The target is the iron transporter FeoA.

Target sequence: MPNNVCLLSDLTPGDSAIITSISEEAPDAVRRRLNDLGFAPGTPITMTRRAPMGDPSMFRLRDYNICLRKSEAQQLHVTTPTSP

Starting nanobody, with residues numbered sequentially along the chain: QVQLVESGGGLVQAGGSLRLSCTASGYSINIILFAWYRQAPGKERELVAAISIGGSTKYADSVKGRFTISRDNTKNTVSLQMDSLKPEDTAVYYCNAIDQDRGGFLAWEFWGQGTQVTVSS

A model of the two together, with the target as the first chain:
Amino acid sequence: MPNNVCLLSDLTPGDSAIITSISEEAPDAVRRRLNDLGFAPGTPITMTRRAPMGDPSMFRLRDYNICLRKSEAQQLHVTTPTSP
Amino acid sequence: QVQLVESGGGLVQAGGSLRLSCTASGYSINIILFAWYRQAPGKERELVAAISIGGSTKYADSVKGRFTISRDNTKNTVSLQMDSLKPEDTAVYYCNAIDQDRGGFLAWEFWGQGTQVTVSS
């Protein structure tokens, strides 16, 4: 599949992506916890909806749903299928 | 684990008022957003009102001017004052909360069991 490299924070409701890496600028504790929760390279993730105030965003990963604020989601690099 | 307990639903005549309340409880909770949603039979669940920890609010167009959301951050309680009720406001009303966990970067969404509001003509 063609790839569009972007940040998890760039997704909009309904978008799916594959996690590629966690930003080198993320604090070690954040990186470690994200890894423990399964935000590993190759993991599919879907942005499902945005909270009423525009933040946080809600994502489906593995068998669970999780909320990330924009500041947290921007620490995750993803690839999406080529589209606008 | 956060539990949400709703109260205040019931049967009311059109033009009347009800006040819904929802209290969040749990260990070391920090509710960054409360919201009320509603679902009428055969319809999708829809946002009614939301309030952030900082006090910012959002309302569905259909309830603006009639409903008021408020929160007490000390008690972790959200309320919805519903005035000028109409039969079309009849629905199950759900309390919704987003709790930000220790560490400050992850959050989790919780739902109450729902409380019935019935507005008779």

All structures and binding outcomes here come from computation, and none has been measured.

Problem: In the binder's CDR3, L106 packs against R33 and L37 on a target helix and I66 on a target strand. What does L106V do to predicted affinity?

Solution: Predicted affinity rises, and this mutant becomes the current lead. V106 keeps L37 and I66 and trades R33 for the target's L68, while the binder's W108 gains contact with target Y64. The shorter, branched side chain probably fits this hydrophobic patch more snugly.

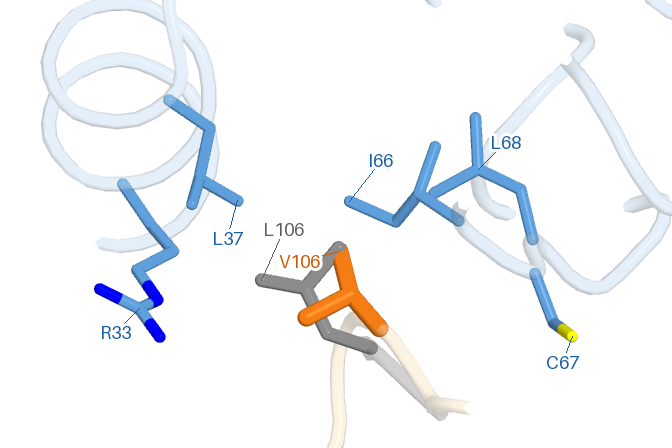
L106V, with the old side chain in gray, the new one in orange and target residues R33, L37, I66, C67 and L68 in blue. Each close-up shows one of several predicted models, with close polar atoms joined by dashes; the description keeps to bonds found in a majority of the models.

Problem: The binder's A50, in CDR2, rests against P52 in a target loop. How does A50L compare with the current lead?

Solution: Predicted affinity falls. The binder adopts a different pose, in which L50 only grazes the target's D36. There may be too little room for leucine beside the proline.

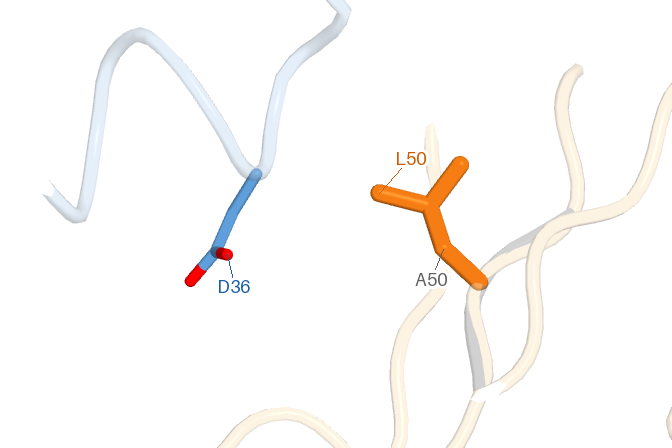
A50L near target D36, with the earlier binder overlaid on the mutant's pose.

Problem: I98 in CDR3 lies against the target's P56 and M58. What follows from I98T?

Solution: Predicted affinity falls sharply. T98 makes only faint contact with P56, M58 and C67. Binder K58 also stops packing on target P52, and binder G104 loses its backbone hydrogen bond to target R69. A smaller, polar side chain seems a poor partner for this nonpolar surface.

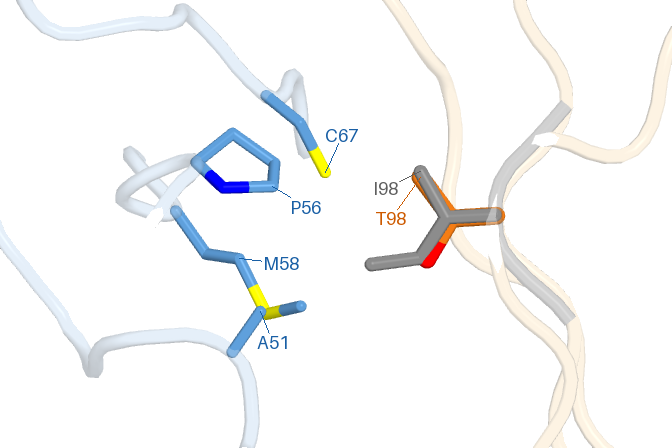
I98T with target A51, P56, M58 and C67.

Problem: Methionine is long but flexible. With the binder's A50 still resting on target P52, how does A50M fare?

Solution: The fall in predicted affinity is large. The mutant has no reliable modelled pose, so its contacts cannot be read. As with leucine, the likely obstacle is a side chain too long for the space.

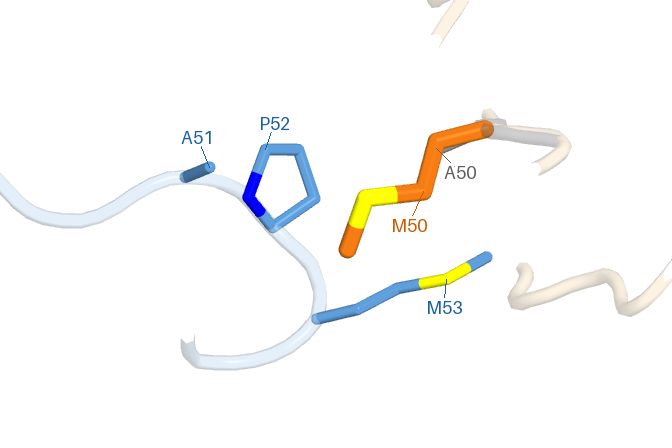
A50M overlaid on the earlier design's pose, with target A51, P52 and M53.

Problem: T57 in CDR2 only brushes the target's M53. What is the effect of T57I?

Solution: Predicted affinity holds about steady, and the replacement is not kept. I57 brushes M53 just as lightly, suggesting that this position is too peripheral for a more hydrophobic side chain to matter.

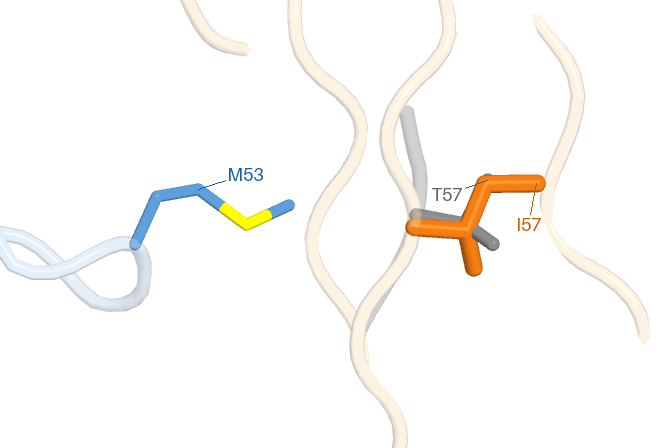
T57I beside target M53.

Problem: D101 in CDR3 forms a salt bridge with R33 on the target helix. What happens with D101I?

Solution: Predicted affinity falls. I101 hardly reaches R33, and binder G104 loses its hydrogen bond to target R69. Binder F105 picks up target L34, but that apparently cannot repay the loss of a charge pair.

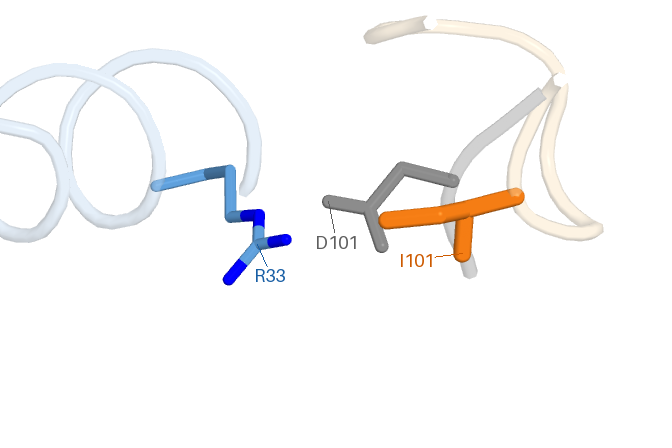
D101I beside target R33.

Problem: N96 in CDR3 has no consistent contact with the target. Where does N96W leave predicted affinity?

Solution: It stays about level, so N96 remains. W96 packs against the target's A51, P52 and M58, but binder L33 and K58 stop packing on P52, and framework residue Y37 loses its hydrogen bond to target R49. The large ring seems to win its contacts at its neighbours' expense.

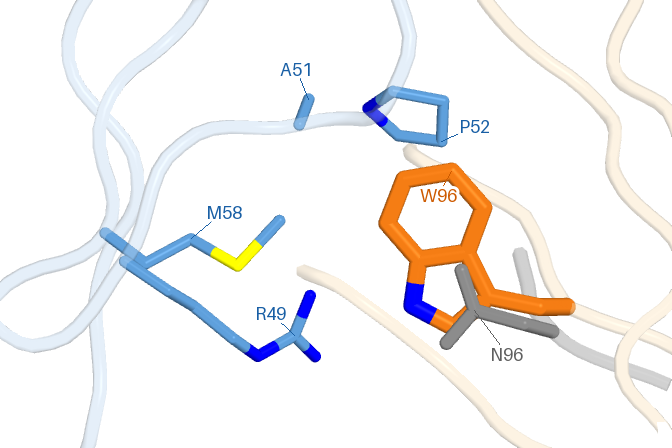
N96W with target R49, A51, P52 and M58.

Problem: The current lead's V106 touches the target's L37, I66 and L68. What does V106A bring?

Solution: It brings a steep fall in predicted affinity. A106 reaches only I66, although binder F105 gains target L34. Alanine probably leaves the patch underfilled, so valine looks like the best match of the three sizes.

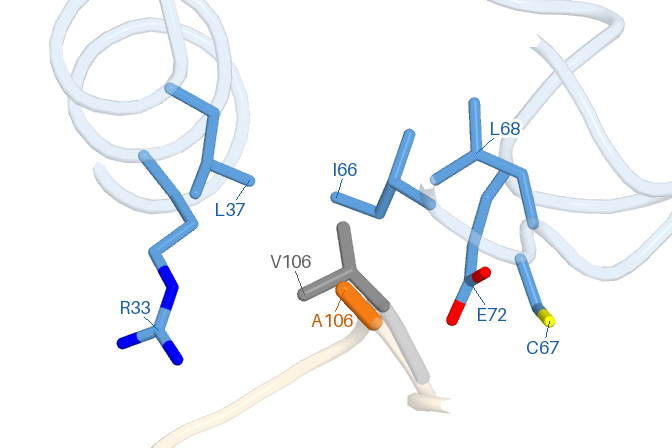
V106A with target R33, L37, I66, C67, L68 and E72.

Problem: The binder's L33, in CDR1, packs on the target's P52 and M53. How does the L33R mutant perform?

Solution: Predicted affinity falls a long way. The pose changes, and the new arginine finds no lasting contact with the target. A long, charged side chain is probably hard to accommodate against proline and methionine, which offer no opposite charge.

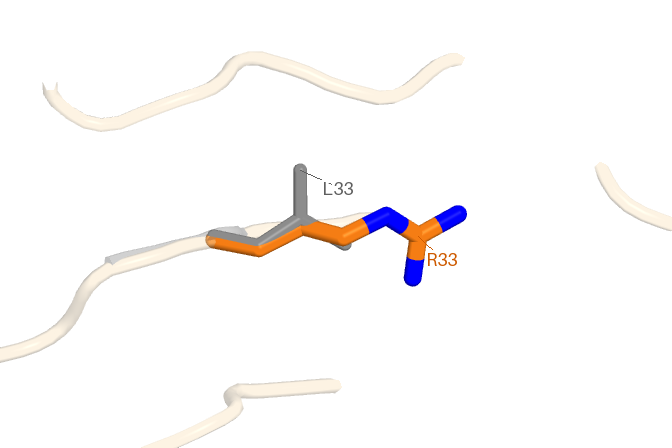
L33R, with the earlier binder overlaid on the mutant's pose and no target residue near enough to draw.

Problem: A107 in CDR3 makes a backbone-to-backbone hydrogen bond with C67 on a target strand. What comes of A107T?

Solution: Predicted affinity falls heavily. T107 keeps that bond and adds another to the C67 backbone, and binder K58 gains target M53. However, the binder's V106, W108 and S56 lose their packing on the target's L68, N65 and M53, respectively. A polar side chain that branches close to the backbone may unsettle its neighbours, though the contacts only partly explain so large a fall.

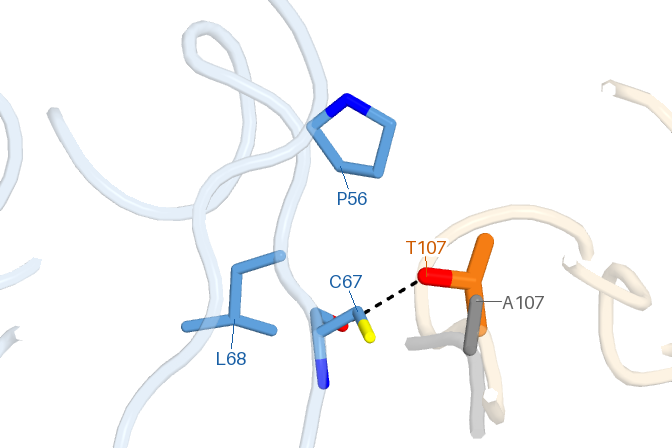
A107T with target P56, C67 and L68.

Problem: Q100 in CDR3 makes glancing contact with R69 in a target loop. Which way, if any, does Q100E move predicted affinity?

Solution: It rises, and Q100E joins L106V in the current lead. E100 forms a salt bridge with R69, and binder K58 gains packing on target M53. Glutamate has nearly the shape of glutamine, so its negative charge is the likely source of the gain.

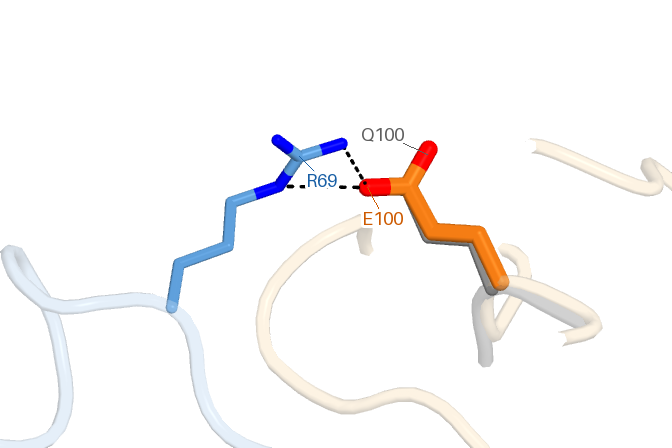
Q100E beside target R69.

Problem: In the current lead, F105 of CDR3 lies on the target's helical residues A29, V30 and R33. What does F105I do?

Solution: Predicted affinity rises, and the current lead now carries F105I as well. I105 touches the same residues, while binder K58 loses target M53. These contacts do not explain the gain, although a compact aliphatic side chain may sit on the helix more comfortably than a ring.

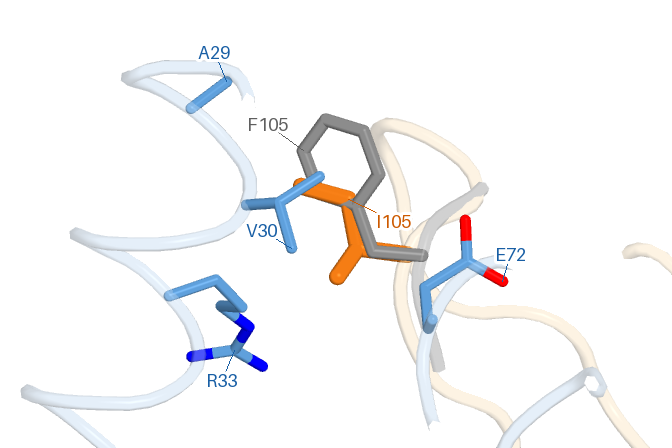
F105I with target A29, V30, R33 and E72.

Problem: S56 in CDR2 packs against the target's M53. Does S56T make a difference?

Solution: Predicted affinity is essentially unchanged, and serine stays. T56 packs on M53 too, and binder K58 regains its contact there. The extra methyl group appears to be tolerated without adding much.

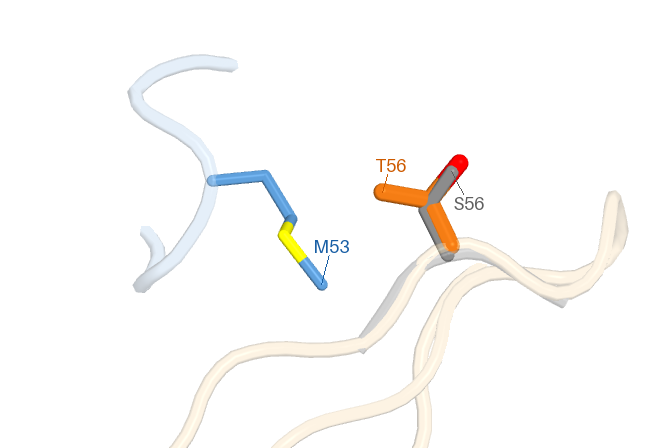
S56T beside target M53.

Problem: E109 in CDR3 forms a salt bridge with the target's R49 and packs on the target's M58. What is the result of E109L?

Solution: Predicted affinity falls. L109 still packs on M58, but the salt bridge is gone, and binder I98 loses its own contact with M58. As at binder position 101, a hydrophobic residue seems a poor substitute for an acid facing an arginine.

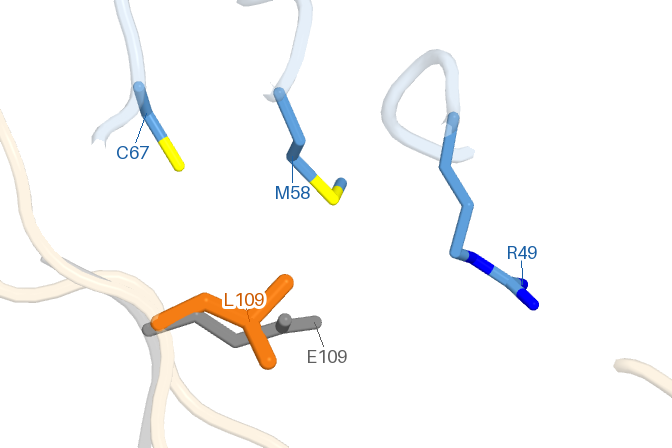
E109L with target R49, M58 and C67.

Problem: The binder's A107 still pairs its backbone with that of target C67. How does A107F compare?

Solution: Predicted affinity barely moves, and alanine is retained. F107 preserves the backbone bond and packs on the target's C67 and R69, but binder E100 loses its salt bridge to R69. Binder K58 also takes over from S56 on target M53. Gains and losses plausibly cancel, and tolerance of this ring suggests that size alone was not the trouble with threonine.

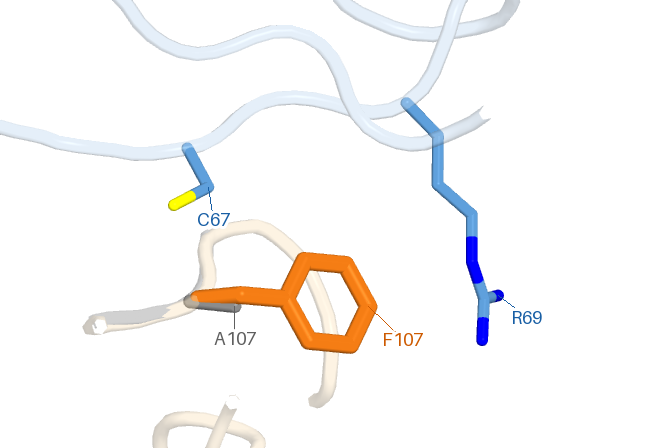
A107F with target C67 and R69.

Problem: Valine is shorter than leucine or methionine. What does A50V do where the binder's A50 meets target P52?

Solution: Predicted affinity remains about the same, so the replacement is left out. V50 packs on both P52 and M53, and binder I32 gains target P56, while binder L33 loses P52. The site appears to have room for valine but not for the longer side chains tried.

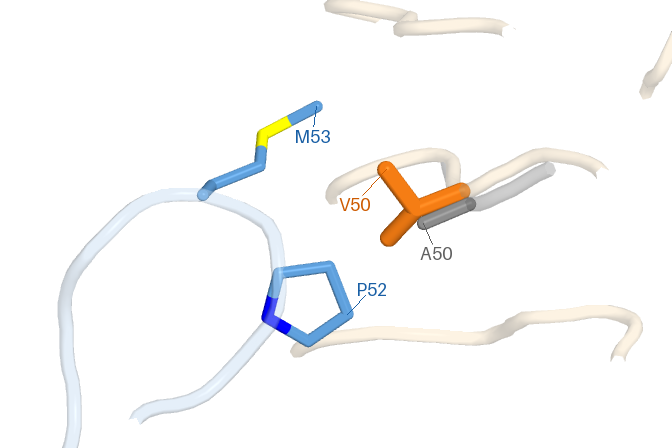
A50V with target P52 and M53.

The best design overall is Q100E/F105I/L106V. Its predicted affinity is far above that of the starting nanobody, and its interface is modelled with confidence.

Final sequence: QVQLVESGGGLVQAGGSLRLSCTASGYSINIILFAWYRQAPGKERELVAAISIGGSTKYADSVKGRFTISRDNTKNTVSLQMDSLKPEDTAVYYCNAIDEDRGGIVAWEFWGQGTQVTVSS

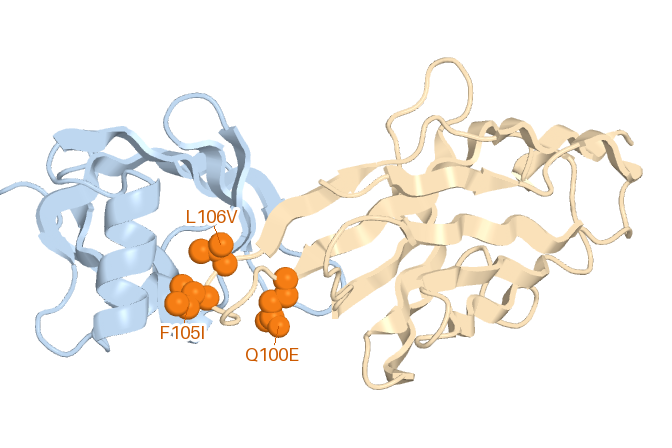
The final complex, with the target in pale blue, the binder in pale orange and the side chains that differ from the start as orange spheres.

Against FeoA, the predictions favor a CDR3 that combines well-fitted hydrophobic side chains with acids. Binder I105 covers the target's A29, V30 and R33, V106 meets L37, I66 and L68, and I98 lies on P56 and M58. Binder W108, never varied, adds packing on target L37 and Y64 through I66. Position 107 bonds to the target's C67 through its backbone and accepts alanine or phenylalanine. The binder's E100, D101 and E109 pair with the target's R69, R33 and R49, respectively.

Around the target's P52 and M53, the predictions favor leucine at binder position 33 and alanine or valine at 50, supported by framework L47 and CDR2's K58, while the replacements tried at 56, 57 and 96 bring no net gain. They disfavor long side chains at 50, arginine at 33, threonine at 98 or 107, alanine at 106, and hydrophobic residues in place of the acids at 101 and 109.